Q: How does a nanobody grip a helical surface where charged and polar side chains surround a few hydrophobic ones? The target is a DUF4440 domain-containing protein from Amycolatopsis.

Target: MTTTESGTSSREADIEAIKQVIADFQYAHANQLVDEYMSLFKKDAIATMAGGKVLLGHDELIGHVRTAYARKSEGVSTYELVHLQFIRPDVAAVKLHQVHTSDTDDDLRNEGTPLWILTREEDGRWWLAATQNTPVLKD

Starting nanobody: QVQLQESGGGLVQPGGSLRLSCAASGSTSSINPMGWYRQAPGKQRELVAAILSFGRTAYADSVKGRFTISRDNAKNTVYLQMNSLKPEDTAVYYCTAFVGDTSRMYWGQGTQVTVSS

Computed backbone of the complex, before any changes:
């Protein structure tokens, strides 16, 4: 029996923390809260948006988010957890199902299948290190 | 079934204070983040304040410095302390909560706040 694993968190605590990052992401996105959205990402995080736009680091990401949130948008995006995999004790891959709907315009519905990579850092928090979304094509 | 119960609304004079409470129940999963919206007659609903899972807060510009959101995590209860109230704060105030299991934002029934001389 080993007396101690490296690290100070349990698997259950890590799962809950990652779910809380997903919840905070959805809330910030739904309410167009730029600073709160950005607070979930590592400074050097990388992202690819559903349309293929590549954003490297906070400066590019915040520029995109400010522009996107400045538009009047209809609808709500939800991000349902499909699968959570620990690649390492402090590195997680998250597969999500994203659905965007509008109460006022059924034509605005779209879907995506994001992949997120999160890391647990020395502050004990789980941070978004990489995100990529792939749109679900209608056919 | 998630239920949100607001309380603490009422009639108050300009410059006065109110404290709103919202208790969330009916889910075994985390109920985070939580917040408050308001809707005045003839206006669109707007975010007033939110508190995120790790305690970060957000406020509408119109209420910064006057309103404070706080949360009791053990009770899944969010509070809105509203100081220095103005007639422009008159609205129905709605509690909101996000529930991770359903990936949905839930809304309370609302509580009326009226600021009038």
């Amino acid at each position: 029996m080993t007396t101690t694993e490296s690290g100070t968190s349990s698997r259950e605590a890590d799962i809950e923390a990652i779910k809380q990052v997903i919840a905070d992401f959805q809330y910030a996105h739904a309410n167009q809260l730029v600073d709160e959205y950005m607070s979930l990402f590592k400074k050097d995080a990388i992202a690819t948006m559903a349309g293929g736009k590549v954003l490297l680091g906070h400066d590019e990401l915040i520029g995109h988010v400010r522009t996107a949130y400045a538009r009047k948008s209809e609808g709500v995006s939800t991000y349902e957890l499909v699968h959570l995999q620990f690649i390492r004790p402090d590195v997680a891959a998250v597969k999500l199902h994203q659905v965007h709907t509008s109460d006022t315009d059924d034509d605005l519905r779209n879907e995506g299948t994001p992949l997120w990579i999160l890391t647990r850092e020395e502050d004990g928090r789980w941070w978004l290190a990489a995100t990529q979304n792939t749109p679900v094509l209608k056919d | 079934q998630v239920q949100l119960q607001e309380s603490g609304g009422g009639l108050v004079q300009p410059g006065g204070s109110l404290r709103l409470s919202c208790a969330a129940s009916g889910s075994t999963s985390s109920i985070n983040p939580m917040g408050w919206y308001r809707q005045a007659p003839g206006k669109q609903r707007e975010l007033v304040a939110a508190i995120l899972s790790f305690g970060r807060t957000a406020y509408a510009d119109s209420v910064k410095g006057r309103f404070t959101i706080s949360r009791d995590n053990a009770k899944n209860t969010v509070y809105l302390q509203m100081n220095s109230l103005k007639p422009e704060d008159t609205a129905v105030y709605y509690c909101t909560a996000f529930v991770g299991d359903t990936s949905r934002m839930y809304w309370g029934q609302g509580t009326q706040v009226t600021v009038s001389s």

A: It has to cover exposed carbon, such as the target's Y27 and L33, while leaving partners for polar groups such as D24 and E36. Numbering runs sequentially along each chain, and every edit is in the binder. All structures, gains, losses and ties here are computed, not measured.

Q: Is F98→M, in CDR3, likely to hurt binding?

A: No, it is predicted to help, and it enters the working design. Phenylalanine lies against the target's A23 and Q26. Methionine keeps both and adds Y27, perhaps because a flexible chain fits better than a ring. Binder D101 also gains a salt bridge to target K19.

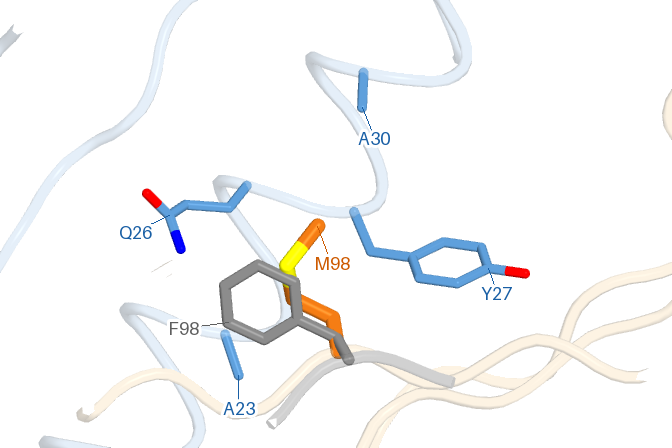
F98→M beside A23, Q26 and Y27, with the old side chain gray, the new one orange and target residues blue. In every panel, a dashed line is a polar contact in that particular model; the text follows the consensus of the predictions, so the two can differ.

Q: After P33→W, in CDR1, how well does the nanobody bind?

A: Far less well, by prediction. Proline nestles against the target's A23, D24 and Y27. Tryptophan yields no reliable pose, so crowding is only a plausible explanation.

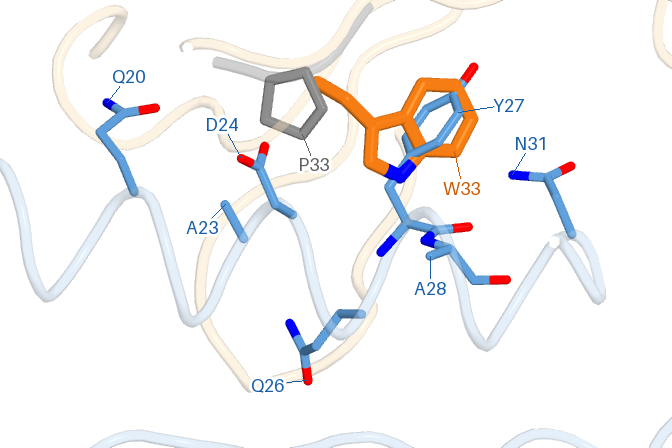
P33→W laid onto the earlier pose, near target A23, D24 and Y27.

Q: Does T96→V, in CDR3, affect binding?

A: Yes, modelled binding weakens. Threonine hydrogen-bonds to target Y27. Valine has a similar shape but no hydroxyl and only grazes the tyrosine, suggesting that the bond matters.

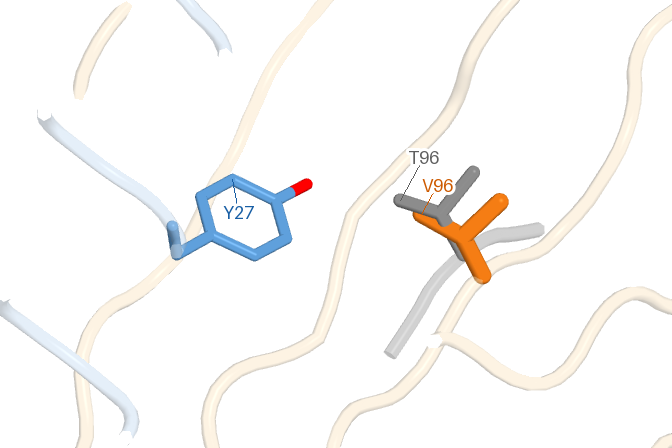
T96→V beside target Y27.

Q: Is T102→S, in CDR3, likely to hurt?

A: No, predicted binding improves, and the edit stays. Threonine brushes target E80, while serine brushes target Q26. Such faint contacts don't explain the gain.

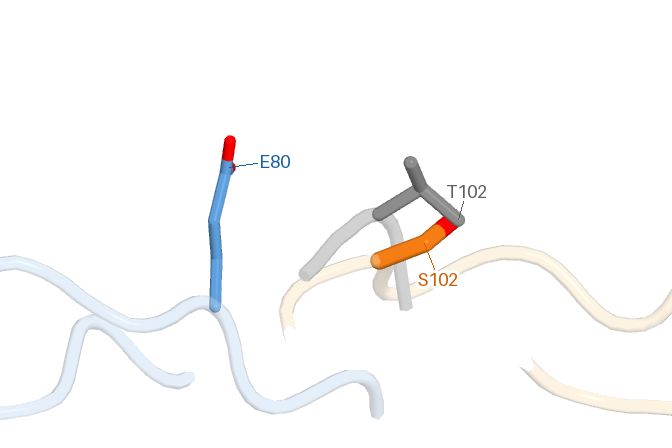
T102→S near target E80.

Q: How does the nanobody fare with T96→I?

A: Far worse than the working design, in the predictions. Isoleucine does rest against target Y27, but like valine it cannot hydrogen-bond. Hydrophobic contact seems a poor substitute for the hydroxyl here.

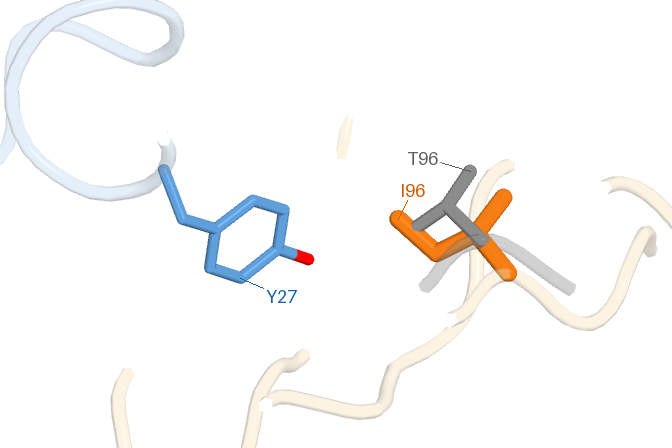
T96→I beside target Y27.

Q: Tell me whether S29→T, in CDR1, changes binding.

A: It doesn't appear to in the model, so serine stays. Both residues only skim target E16, leaving the extra methyl little to do.

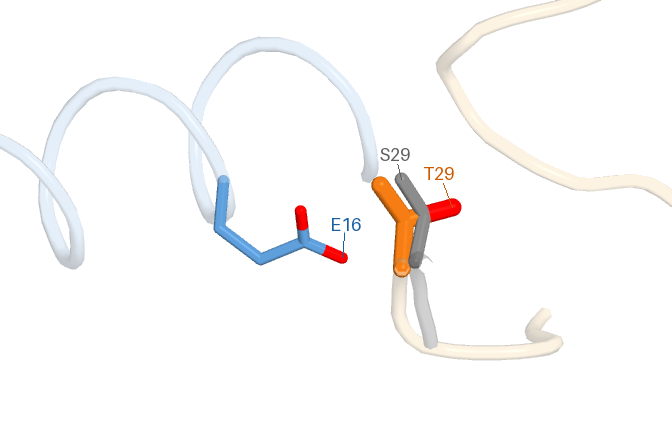
S29→T near target E16.

Q: Would S53→G, in CDR2, harm the interaction?

A: Yes, it is predicted to. Serine leans on target Q20 and hydrogen-bonds to target D24 through both backbone and side chain. Glycine makes backbone bonds to both, but the missing hydroxyl probably costs more. Binder F54 also loses target L40.

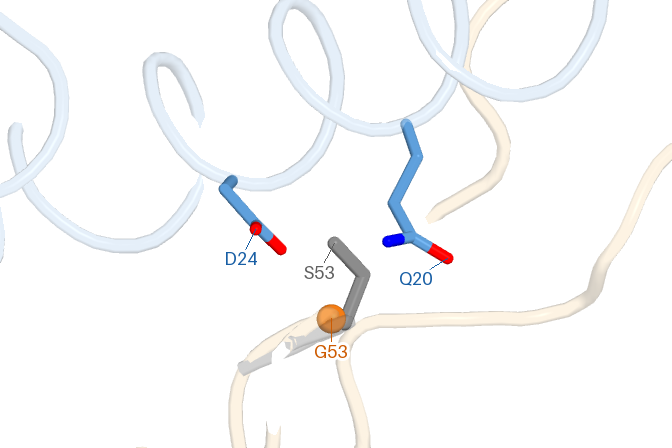
S53→G beside target Q20 and D24.

Q: How well does the A58→L variant, in CDR2, bind?

A: Much less well, as computed. Alanine touches target E36. Leucine adds target L33, and binder M98 picks up target A23, yet the extra contact doesn't pay. The larger side chain may crowd the acidic E36.

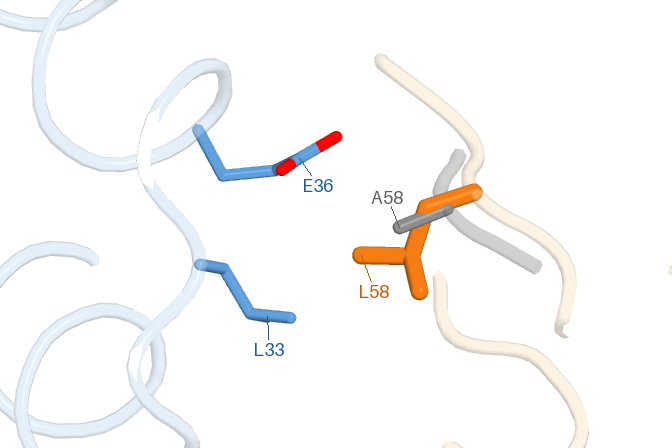
A58→L beside target L33 and E36.

Q: Does P33→A make a difference?

A: Yes, predicted binding falls steeply. Proline's fit against target A23, D24 and Y27 again gives way to no dependable pose. Since smaller and larger replacements both fare badly, proline's particular shape or backbone rigidity probably matters.

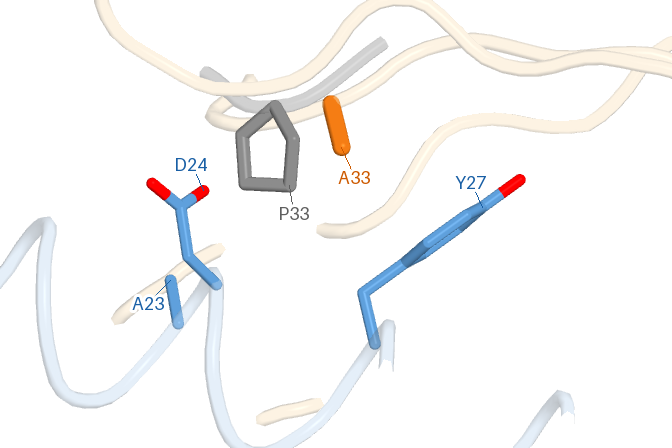
P33→A near target A23, D24 and Y27.

Q: Is F54→P, in CDR2, likely to hurt?

A: Yes, the model predicts weaker binding. Phenylalanine lies against the target's L40 and R125, whereas proline holds no lasting contact. Binder R56 also loses its salt bridge to target E36. New contacts from binder S53 and S103 apparently don't make up for these losses.

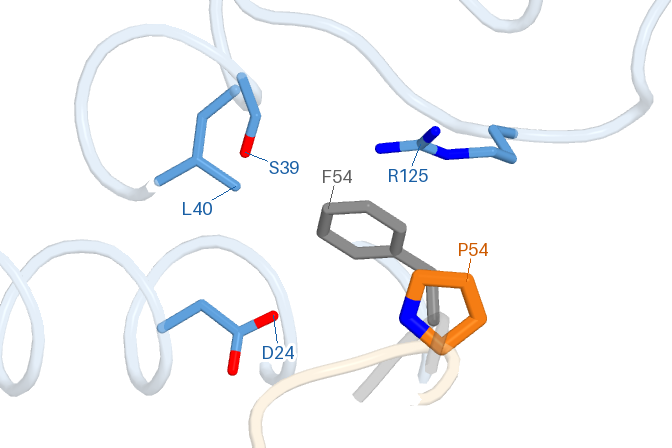
F54→P near target L40 and R125.

Q: After S53→H, how good is binding?

A: Lower than the working design's, by prediction. Histidine hydrogen-bonds to target Q20 and keeps the backbone bond to target D24, and binder S103 gains a bond to target E80. As with glycine, though, the side-chain bond to D24 disappears, which is the likely shared cost.

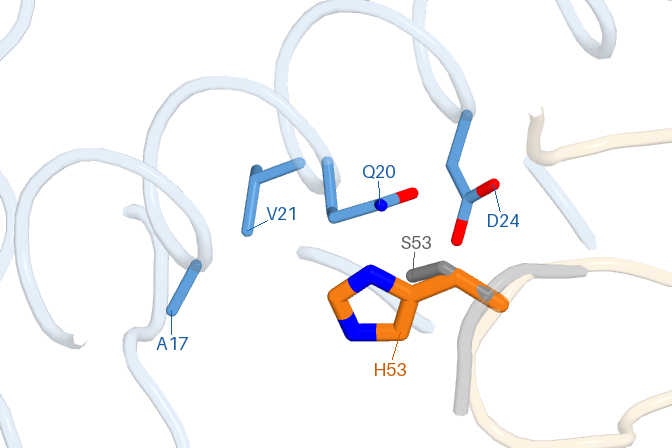
S53→H beside target Q20 and D24.

Q: Tell me whether S103→R, in CDR3, affects binding.

A: It does: computed binding is far weaker. Serine sits against target T78. Arginine keeps that contact and forms a salt bridge with target E80, while binder F54 loses target L40. Fitting the long side chain may shift the nanobody, though the contacts don't account for so large a drop.

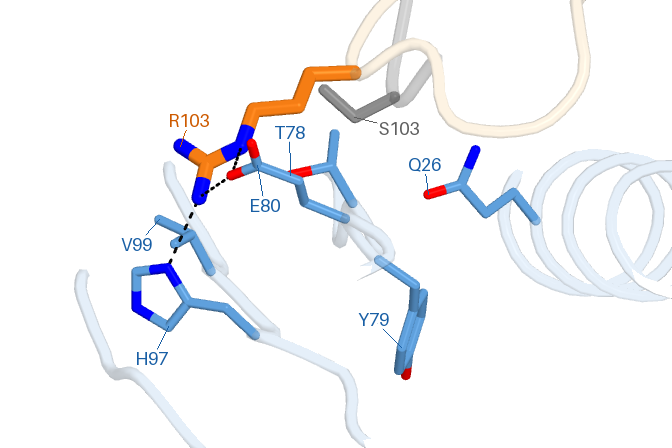
S103→R beside target T78, Y79 and E80.

Q: Is R56→N, in CDR2, likely to do harm?

A: No, predicted binding stays about level, and arginine remains. It touches the target's D35, E36 and S39, with a salt bridge to E36. Asparagine offers just a hydrogen bond to S39, and binder F54 loses target L40. The bridge looks dispensable, perhaps because water competes for those charges.

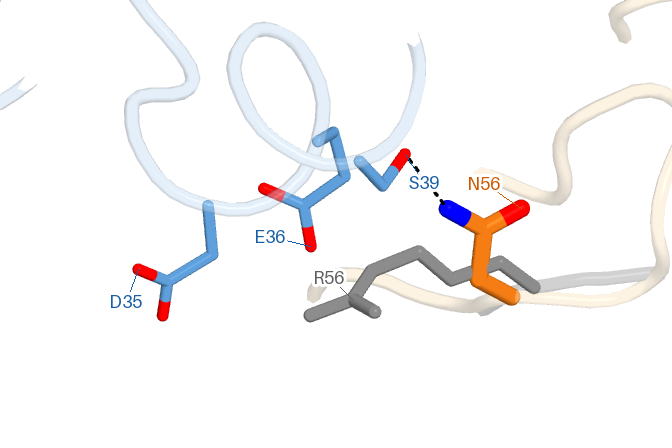
R56→N beside target D35, E36 and S39.

Q: How well does the nanobody bind with S30→A, in CDR1?

A: About as well as before, in the model, so the edit isn't kept. Serine's hydrogen bond to target Q20 gives way to packing against target E16 and Q20. The backbone bond to E16 survives, which may explain the tolerance.

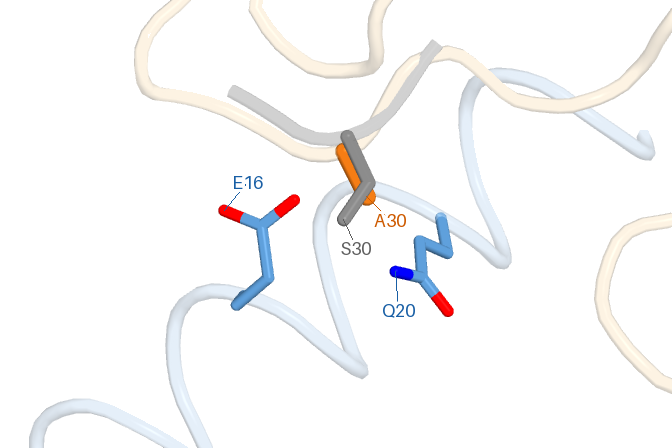
S30→A beside target E16 and Q20.

Q: Does L52→R, in CDR2, alter binding?

A: Yes, it is predicted to weaken it greatly. Leucine lies between the target's D24 and E36. Those acids might seem to invite arginine, but no credible pose emerges. The space may suit only a compact, uncharged side chain.

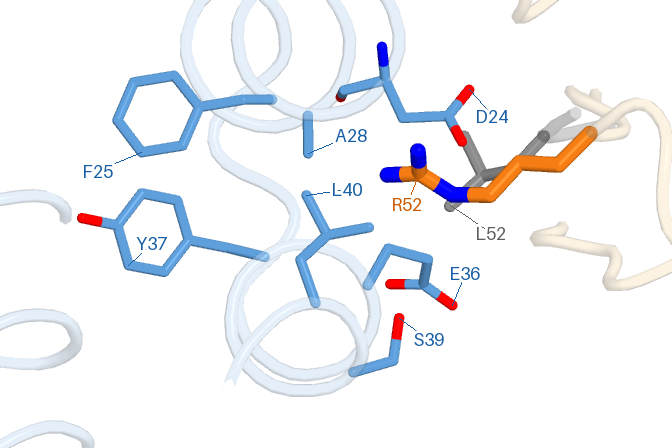
L52→R laid onto the earlier pose, near target D24 and E36.

Q: Would D101→Q, in CDR3, hurt?

A: No, modelled binding hardly changes, and aspartate stays. Both residues rest against target K19, so a negative charge seems optional here.

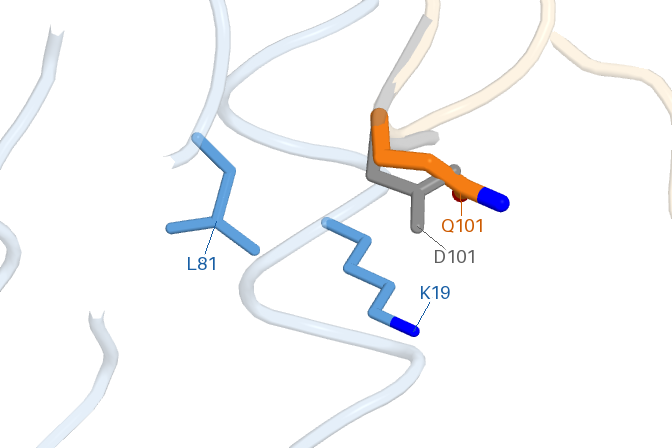
D101→Q near target K19.

Q: After G100→N, in CDR3, how well does it bind?

A: Less well, the predictions say. Glycine only skims the target helix from K19 to A23. Asparagine hydrogen-bonds to target E16 and touches K19 and Q20, and binder S103 gains a backbone bond to target Q26. However, binder S30, F54 and D101 lose their holds on target E16, L40 and K19, respectively. The added side chain may displace its neighbours.

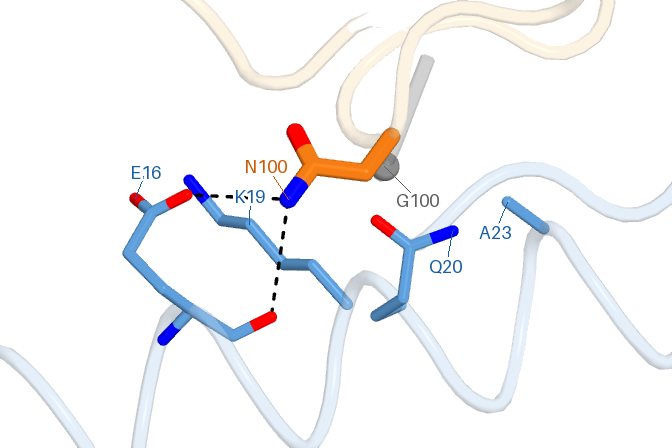
G100→N beside target E16, K19, Q20 and A23.

Q: Tell me whether V99→T, in CDR3, affects binding.

A: It does: predicted binding improves, and the edit is kept. Either residue scarcely reaches target A23. Binder S103, however, now touches and hydrogen-bonds to target E80, while binder D101 loses its packing on target K19. The effect is probably indirect, through the loop's position.

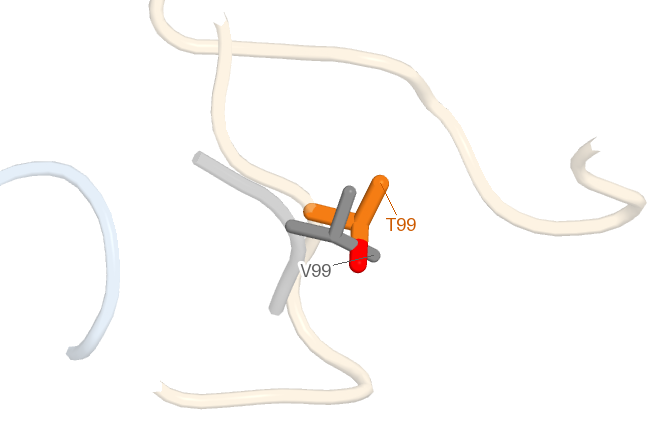
V99→T, with no target residue close enough to be drawn.

Q: Which design is best overall?

A: The one combining F98→M, T102→S and V99→T, all in CDR3. It is predicted to bind far better than the starting nanobody, with a confidently modelled interface.

Final nanobody: QVQLQESGGGLVQPGGSLRLSCAASGSTSSINPMGWYRQAPGKQRELVAAILSFGRTAYADSVKGRFTISRDNAKNTVYLQMNSLKPEDTAVYYCTAMTGDSSRMYWGQGTQVTVSS

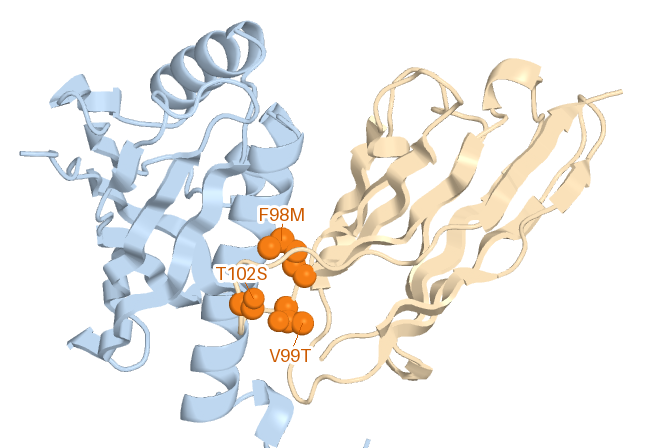
The final complex, with the target pale blue, the binder pale orange and the changed side chains as orange spheres.

Q: What does this target want from a binder?

A: The predictions favor a close fit around the target's Y27 and D24. Y27 takes packing from binder P33, A50, M98 and M105, plus a hydrogen bond from T96. D24 takes packing from binder P33 and L52, and hydrogen bonds from S53. That argues for proline at 33, small hydroxyl-bearing residues at 53 and 96, leucine at 52 and flexible methionine at 98. Binder F54 supplies a ring for target L40 and R125, while framework Y37 and L47 meet target N31, though those two positions are untested.

The predictions also favor keeping binder positions 58, 100 and 103 small, with threonine at 99 and serine at 102. Positions 29, 30, 56 and 101 tolerate the replacements tried. Avoid trading the hydroxyl at 96 for hydrocarbon, adding bulk simply to gain contacts, or placing arginine at 52 or 103 just because a target acid is near.